# Tuning an antibody Fv against an S1 domain

The target is the S1 motif domain of polyribonucleotide nucleotidyltransferase from Geobacter sulfurreducens. The binder is an antibody Fv, numbered sequentially along each chain. Every structure and outcome here is computed, and none is measured.

Target sequence: GKLYMGTVKKVMDFGAFVEIFPGTDGLVHISELDTERVKNVTDVLNEGDKVLVKCIGIDKQGKIKLSRK

Starting design: VH: QVQLQESGPGLVKPSETLSLTCTVSGGSIDKDDQAWTWIRQSPGKGLEWIGHIYPSGLTKYNPSLKSRLTISIDTSKTQFSLKLSSVTAADTAIYYCVRAEIMGYLDIWGQGTMVTVSS VL: DIQMTQSPSSLSASVGDRVTITCQASQDISNYLNWYQQKPGKAPKLLIYDATSLQTGVPSRFSGSGSGTDFTFTISSLQPEDIATYFCQHYSQLPRAFGGGTKVEIK

In silico complex, binder last:
């Protein structure tokens, strides 16, 4: 539930990996980028962008889930 | 437990439209971060990703098939579907519906259905 | 598009043998690579995700290694129930693509 200022490290078709601490990344899934439907991740985020994100959980593989909503 | 089952005609004539439905049971198809996926397998091309759809309606298609392909979802019926128009013998394959988890891991597969394109 | 070249296309080994399968990507895919097992007449089953991580319930004799373009899948001690075809698959970009498969048989 905490808010973090992160840096977009990698853009994928399904979302973006965002570094929230040195060596610690989370995934903002494409469904979590905006309250409106996002067609392509690159429509709203690019590598190097600073983004405010919220931790919303951990997925089945132990990866941190992030939201930009 | 979530199960996926393909259904549709096993024989399709050349130039016609292949139409398949995947019925999802034991769970819902309304989680925004799951992609509902079609994969096919043929002796000539092996496993081939066809495309996927999210519950939001967002679709992504293999460029090789995009001009002939429509994938649809009906969350109220817990179903998603595949239409492939103008089929040829090259479209003969086993077609699988598959759930993709958040990063595209293909974790739950249907049993597959054989579709033969023949006169 | 990214091509996955998998080798060998088939192999035959004895129970207890170490089996090694390789997969090469046509461009750098980091660790965005999965391995699947397909037994005859069945749908594929995910074994290894992100090049090295075992899916829940998968025996520890299965392992994966590599990153970038060169990846290896290993069965440390082949069992009779491991007769199957094994596929690598990348998810680095769309379209997703699979390797051609490796058919593993018992001699």
């Amino acid at each position: 539930g905490k808010l973090y200022m992160g840096t977009v490290k990698k853009v994928m078709d399904f979302g973006a990996f965002v570094e929230i601490f040195p060596g610690t990344d989370g995934l903002v899934h494409i469904s979590e980028l905006d309250t409106e439907r996002v067609k392509n991740v690159t429509d709203v985020l690019n590598e190097g962008d600073k983004v405010l994100v919220k931790c919303i959980g951990i997925d089945k593989q132990g990866k941190i889930k992030l939201s930009r909503k | 437990q979530v199960q996926l089952q393909e259904s549709g005609p096993g024989l399709v004539k050349p130039s016609e439209t292949l139409s398949l439905t995947c019925t999802v049971s034991g769970g819902s198809i309304d989680k925004d971060d799951q992609a509902w996926t079609w994969i096919r397998q043929s002796p000539g091309k092996g496993l081939e990703w066809i495309g996927h759809i999210y519950p939001s309606g967002l679709t992504k298609y293999n460029p090789s098939l995009k001009s002939r392909l429509t994938i649809s979802i009906d969350t109220s019926k817990t179903q998603f579907s595949l239409k492939l128009s103008s089929v040829t013998a090259a479209d003969t394959a086993i077609y699988y519906c598959v759930r993709a988890e958040i990063m595209g891991y293909l974790d739950i597969w249907g049993q597959g259905t054989m579709v033969t394109v023949s006169s | 598009d990214i091509q996955m070249t998998q080798s060998p296309s088939s192999l035959s080994a004895s129970v207890g043998d170490r089996v090694t399968i390789t997969c090469q990507a046509s461009q750098d895919i980091s660790n965005y690579l999965n391995w699947y097992q397909q037994k005859p007449g069945k749908a594929p089953k995910l074994l290894i995700y992100d090049a090295t991580s075992l899916q829940t319930g998968v025996p520890s004799r299965f392992s994966g290694s590599g990153s970038g373009t060169d990846f290896t899948f290993t069965i440390s001690s082949l069992q009779p129930e491991d007769i199957a075809t094994y596929f690598c698959q990348h998810y680095s970009q769309l379209p997703r693509a699979f390797g051609g498969g490796t058919k593993v048989e018992i001699k």

At the start, VH I102 and M103 in CDR-H3 lie across a strand surface that includes target F17, L27 and H29. CDR-H2 reaches the target loop around R37 and K39. On the VL side, Y32 meets target M12 and F17, while D50 and R96 form salt bridges with target K63 and D13.

## VH Y to V at position 54

VH Y54, in CDR-H2, rests against target H29 and I30. In what direction would valine move predicted binding?

Sharply downward. Valine keeps no steady contact, and neighboring VH S56 and L58 lose target R37 and K39. It is probably too short to support this edge of the interface.

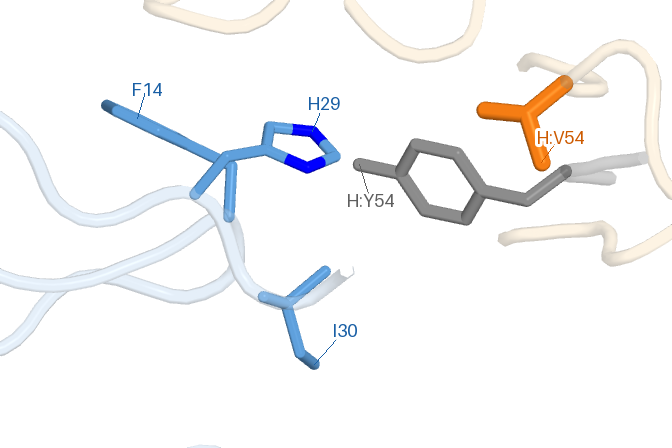
VH Y to V at position 54 near target H29 and I30, with the old side chain gray, the new one orange and target residues blue. Throughout, dashed lines are the polar contacts of just the one model drawn; the text counts only contacts that most of the models share.

## VL R to K at position 96

VL R96, in CDR-L3, pairs with target D13. Could lysine give the binder a tighter hold?

No, the predicted hold is far looser, and the complex has no reliable pose. Charge alone seems insufficient: arginine's reach and broad hydrogen-bonding tip may both matter.

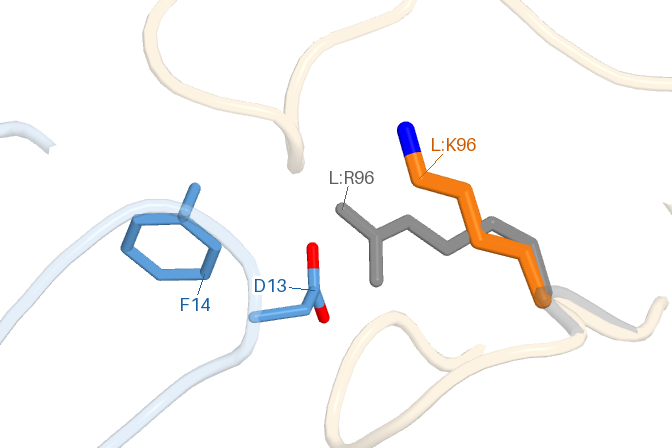
VL R to K at position 96, overlaid on the earlier pose, near target D13 and F14.

## VL S to Y at position 92

VL S92, in CDR-L3, only grazes target M12. Does tyrosine strengthen or weaken the complex?

It weakens the modelled complex. Tyrosine leans on target K10 and hydrogen bonds to it, so the contacts do not explain the drop.

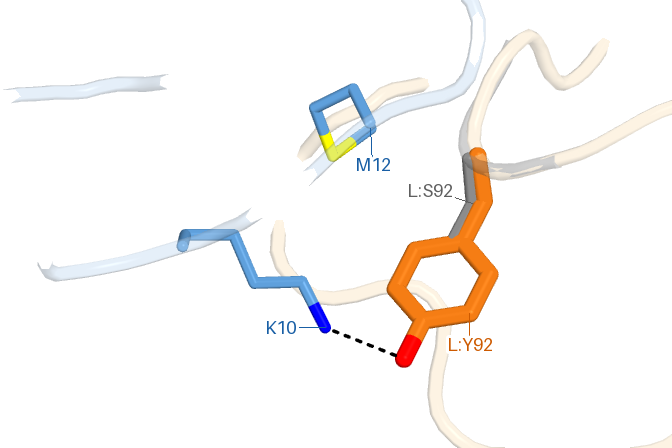
VL S to Y at position 92, beside target K10 and M12.

## VH Y to I at position 54, VL D to N at position 50

VH Y54 covers target H29 and I30, and VL D50, in CDR-L2, pairs with target K63. What consequence do isoleucine and asparagine have for binding?

Predicted binding becomes much weaker, with no dependable pose. Losing either the ring or the charge could be responsible, though the valine result makes the ring a suspect.

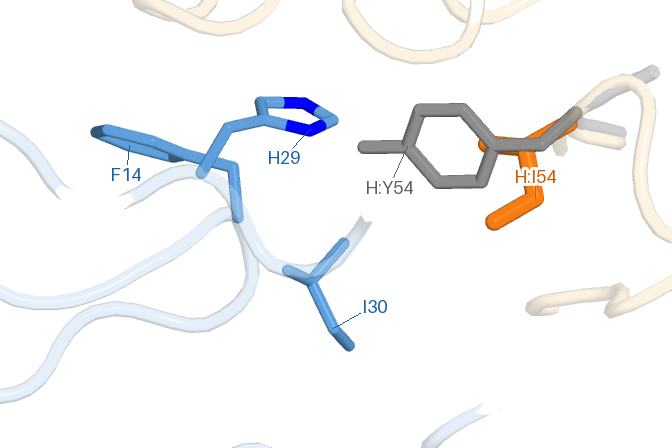
VH Y to I at position 54, overlaid on the earlier pose, near target H29 and I30.

## VH K to R at position 60, VL Q to E at position 55

VH K60, in CDR-H2, hydrogen bonds to target N40 and the backbone of K39. VL Q55, in CDR-L2, brushes target Q61. Does this candidate bind less or more avidly than the running best?

More avidly, by prediction, and both changes carry forward. Arginine keeps only the backbone bond, while glutamate gains a hydrogen bond to target Q61. An acid plausibly suits that loop, which also carries target K60, but neither change is tested alone.

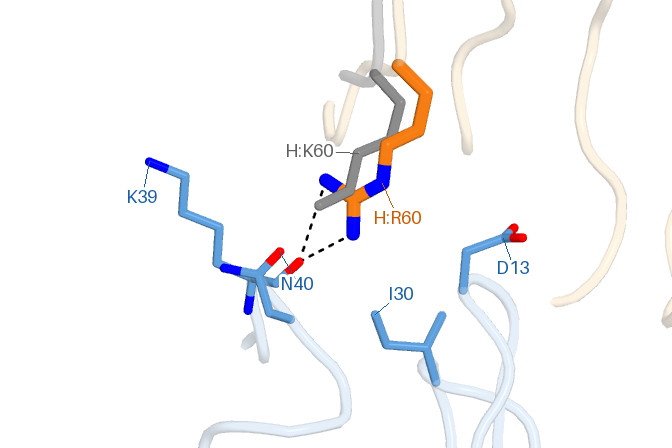
VH K to R at position 60, near target K39 and N40.

## VH G to P at position 104, VH D to Y at position 107

Both sit in CDR-H3, where G104 has no steady target contact and D107 forms a salt bridge with target K60. Which way, if any, would the pair move binding?

Upward in the prediction, making this the running best. Proline settles against target F14, and VH Y105 and L106 gain contacts with target Q61. Tyrosine finds no steady partner here, and VH D33 loses its salt bridge to target K65. Proline may stiffen the loop helpfully, but the credit belongs to the pair.

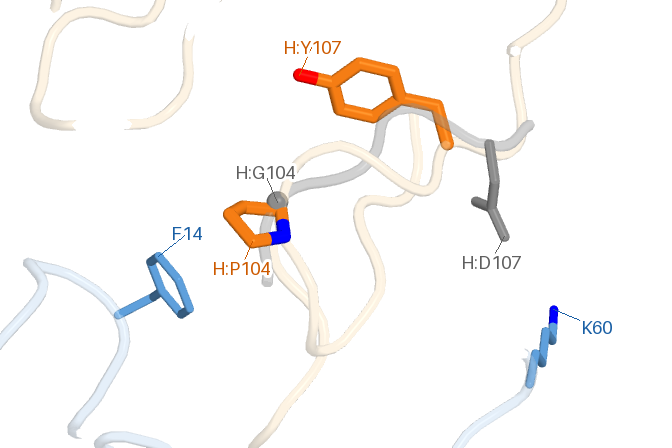
VH G to P at position 104 and D to Y at position 107, with target F14 and K60.

## VH I to R at position 102, VL Y to D at position 32

VH I102 lies on target L27 and H29, and VL Y32, in CDR-L1, on target K10 and M12. Could arginine and aspartate tighten the hold?

No, the computed hold is far looser, and no trustworthy pose emerges. Both changes put charge against partly greasy surfaces, where shedding water is probably costly.

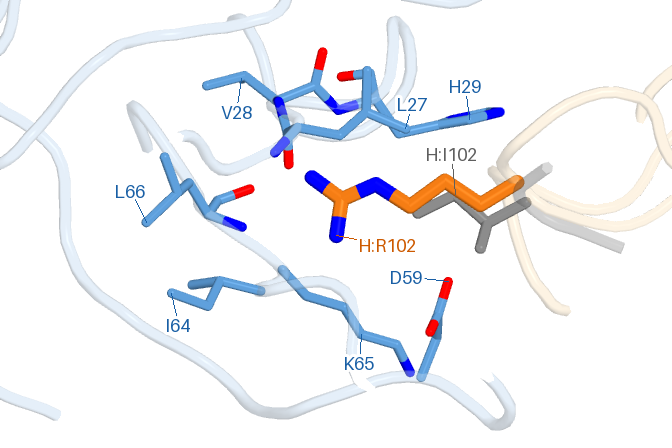
VH I to R at position 102, overlaid on the earlier pose, among target L27, H29, D59 and K65.

## VL S to E at position 92

VL S92 still just skims target M12. Does glutamate strengthen or weaken the complex?

Neither, as modelled, so serine stays. Glutamate forms a salt bridge with target K10, but at the rim, water may compete well enough to cancel the benefit.

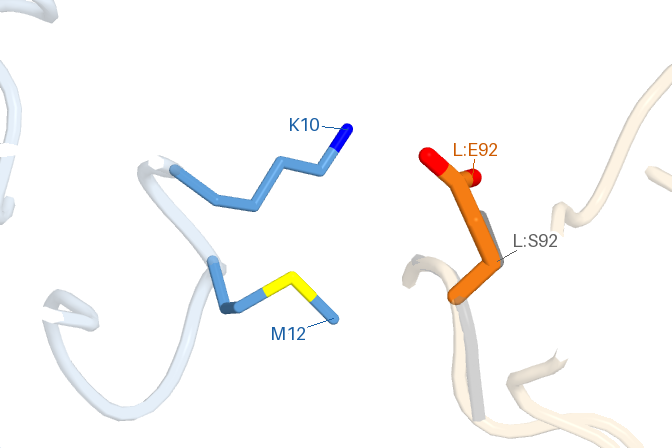
VL S to E at position 92, beside target K10 and M12.

## VL Y to F at position 32

VL Y32 sits against target K10 and M12. What does removing its hydroxyl do to binding?

Predicted binding is essentially unchanged, and tyrosine stays. Phenylalanine keeps those neighbors and also reaches target F17, suggesting that the hydroxyl is dispensable.

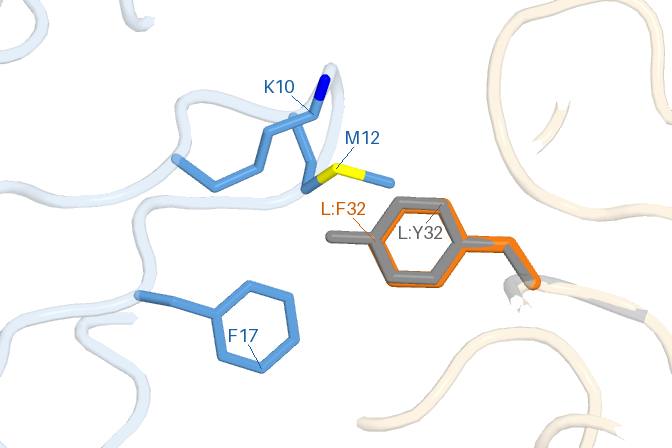
VL Y to F at position 32, with target K10, M12 and F17.

## VL Y to T at position 49

VL Y49, a framework residue, leans on target Q61. Would the threonine candidate bind less or more avidly than the running best?

Less avidly, the prediction says. Threonine scarcely reaches target Q61, VH Y105 stops resting against that residue, and VH S56 loses its bond to target R37. The two tyrosines probably cradle the glutamine together.

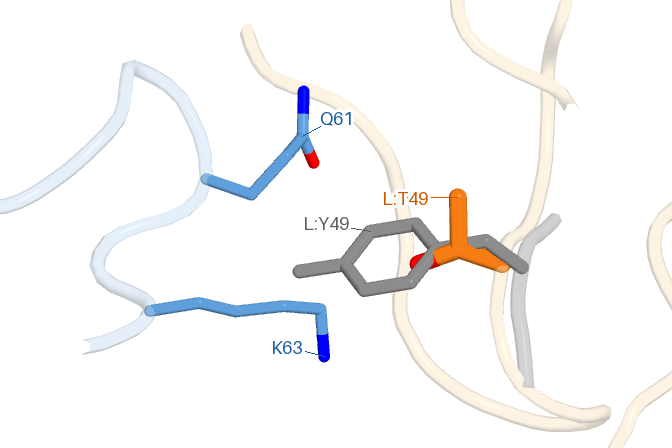
VL Y to T at position 49, near target Q61 and K63.

## VL D to N at position 50, VL E to Y at position 55

VL D50 pairs with target K63, and VL E55 hydrogen bonds to target Q61. In what direction would replacing both move binding?

Steeply downward, as computed. Neither new residue holds a steady contact, and VH M103 and P104 slip off target F14. CDR-L2 likely needs negative charge opposite this lysine-bearing stretch, though the two acids' shares are unclear.

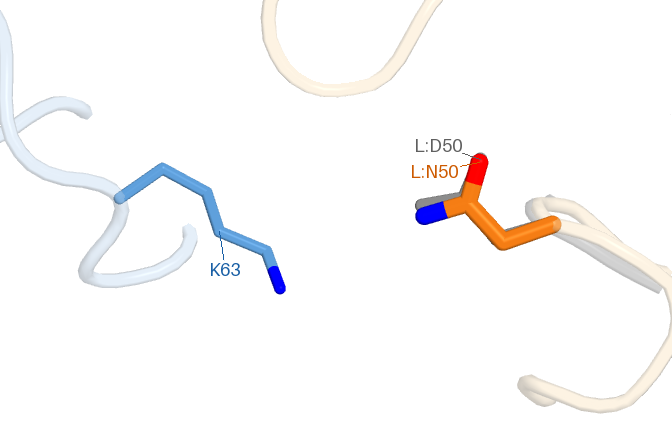
VL D to N at position 50, near target K63.

## VL Y to M at position 32, VL D to G at position 50

VL Y32 touches target K10 and M12, while VL D50 bridges to target K63. Could methionine and glycine give a tighter hold?

No, a much looser one is predicted. Methionine meets target M12 and F17, but glycine offers K63 nothing, and CDR-H3 loses some of its grip on target F14 and Q61. The missing salt bridge is a plausible cause, as is the missing ring.

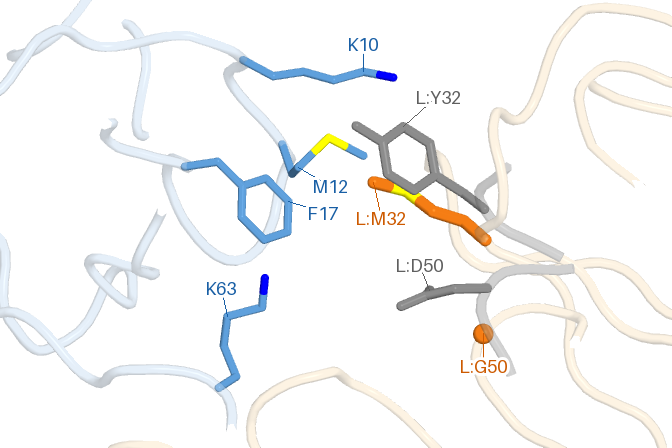
VL Y to M at position 32 and D to G at position 50, with target M12, F17 and K63.

## VL Y to M at position 32, VL E to S at position 55

Here VL Y32, lying on target K10 and M12, changes along with VL E55, the partner of target Q61. Does this strengthen or weaken the complex?

It greatly weakens the modelled complex. Methionine keeps the tyrosine's neighbors, but serine loses target Q61, and VH Y105 no longer rests against it. That hints at the glutamate's importance without clearing methionine.

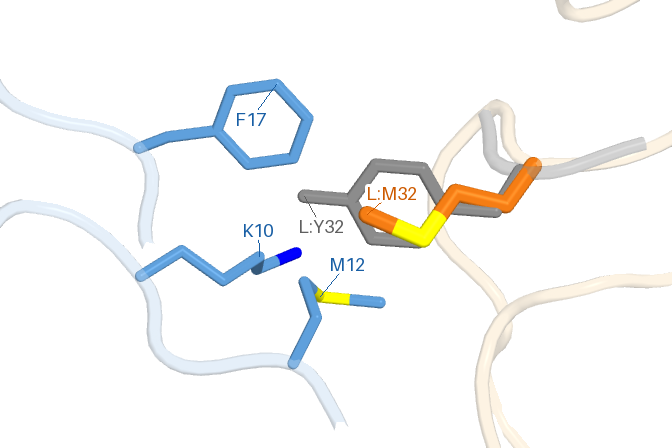
VL Y to M at position 32, with target K10, M12 and F17.

## VH I to M at position 102

VH I102 contacts target L27 and H29 near the middle of the interface. What consequence does methionine have?

Predicted binding becomes stronger, and this is the new running best. Methionine keeps those contacts and extends to target D59, K63 and K65. VH D33 gains a backbone hydrogen bond with target H29, although CDR-H3 gives up some contact with F14 and Q61. A longer, flexible, uncharged side chain seems to fit better between the leucine and the lysine stems.

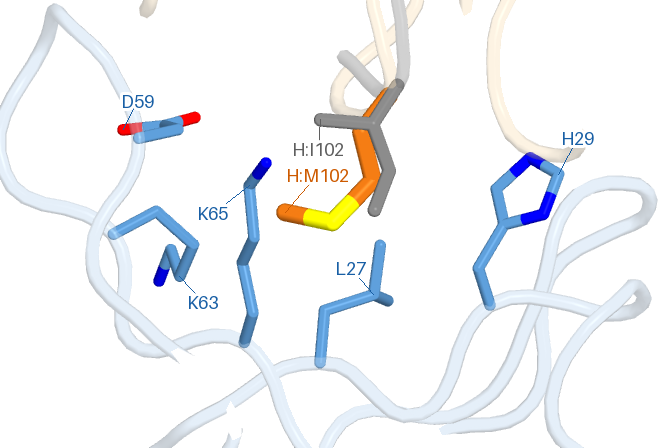
VH I to M at position 102, among target L27, H29, D59, K63 and K65.

## VL S to A at position 92

VL S92 remains in glancing contact with target M12. Would the alanine candidate bind less or more avidly?

About equally, by prediction, so serine stays. Alanine grazes the same residue, and the hydroxyl apparently adds little.

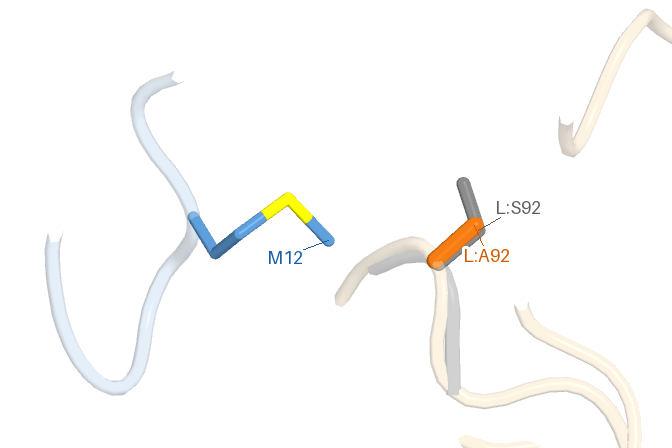
VL S to A at position 92, beside target M12.

## VH R to F at position 60, VL E to S at position 55

VH R60 bonds to the backbone of target K39. VL E55 now pairs with target K60 as well as bonding to Q61. Which way would phenylalanine and serine move binding?

Far downward in the prediction. The new residues only brush target K39 and Q61, respectively. Losing polar anchors on both flanks probably explains it, though their costs cannot be separated.

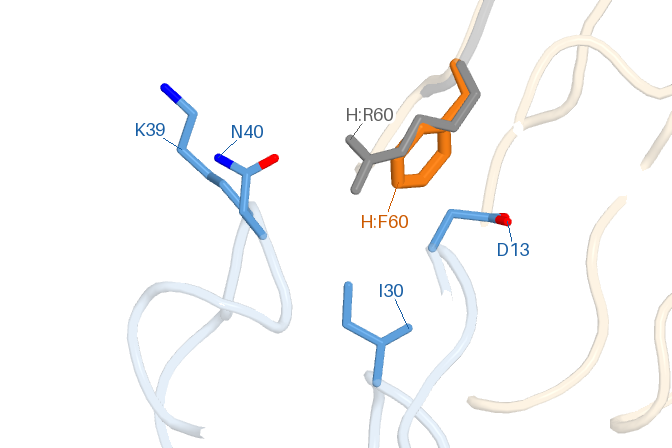
VH R to F at position 60, near target K39 and N40.

## VH L to Y at position 58, VL Y to W at position 32

VH L58, in CDR-H2, rests on target R37, and VL Y32 on target M12 and F17. Could bulkier residues tighten the hold?

No, the predicted hold is looser. Tyrosine adds contact with target K39, including a backbone hydrogen bond, and tryptophan adds target K10. However, VH D33 loses its bond to target H29, and VH Y54 and S56 lose contact with I30 and R37. The extra bulk may nudge the binder out of its seat.

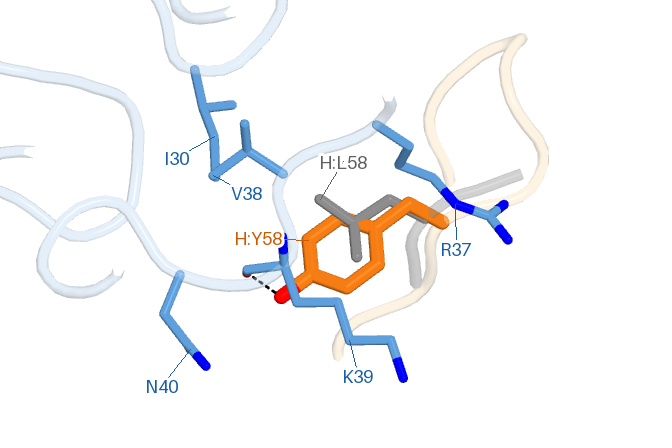
VH L to Y at position 58, near target R37 and K39.

## VL S to Y at position 92

VL S92 still sits lightly against target M12, but the running best has changed since tyrosine was last tried. Does it strengthen or weaken this complex?

Neither, as modelled, and serine stays. Tyrosine again hydrogen bonds to target K10 without benefit. Its earlier penalty is gone, suggesting that the effect depends on the surrounding design.

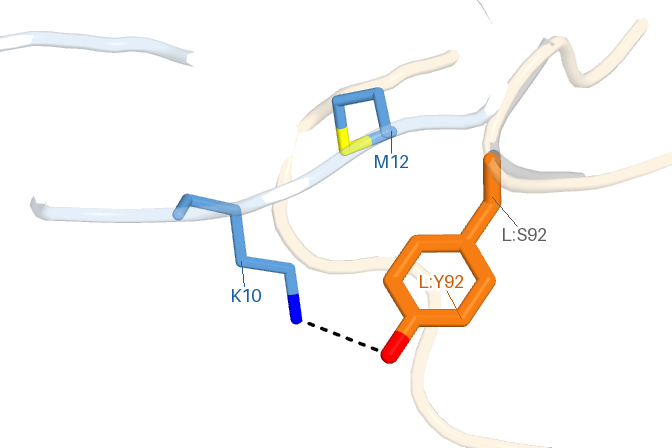
VL S to Y at position 92, with target K10 and M12.

## The final design and what the target wants

The best design carries VH R60, M102, P104 and Y107, plus VL E55. Its interface is confidently modelled, with VH Y107 now resting on target K60 and hydrogen bonding to it. Its predicted binding is far better than the start's.

Final design: VH: QVQLQESGPGLVKPSETLSLTCTVSGGSIDKDDQAWTWIRQSPGKGLEWIGHIYPSGLTRYNPSLKSRLTISIDTSKTQFSLKLSSVTAADTAIYYCVRAEMMPYLYIWGQGTMVTVSS VL: DIQMTQSPSSLSASVGDRVTITCQASQDISNYLNWYQQKPGKAPKLLIYDATSLETGVPSRFSGSGSGTDFTFTISSLQPEDIATYFCQHYSQLPRAFGGGTKVEIK

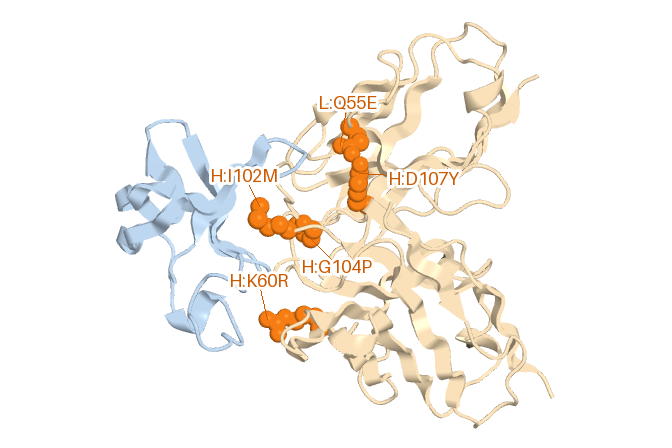
The final complex, with the target pale blue, the binder pale orange and the changed side chains as orange spheres.

The predictions favor an uncharged center: flexible methionine at VH 102 over target L27 and H29, with VH M103 on F17 and VH P104 on F14. They favor aromatic rings at VH 54 against target H29 and I30, and at VL 49 against Q61. Tyrosine and phenylalanine serve equally at VL 32.

Around that center, they favor arginine at VL 96 for target D13 and a hydrogen bond donor at VH 60 for the K39 backbone. Acids at VL 50 and 55 appear to suit the target stretch from K60 to K63, though that evidence comes from paired changes.

They argue against shrinking the contact tyrosines, swapping VL R96 for lysine, charging VH 102 and VL 32 together, or enlarging VH 58 and VL 32 together. Reaching from VL 92 to target K10 adds contacts but brings no predicted gain.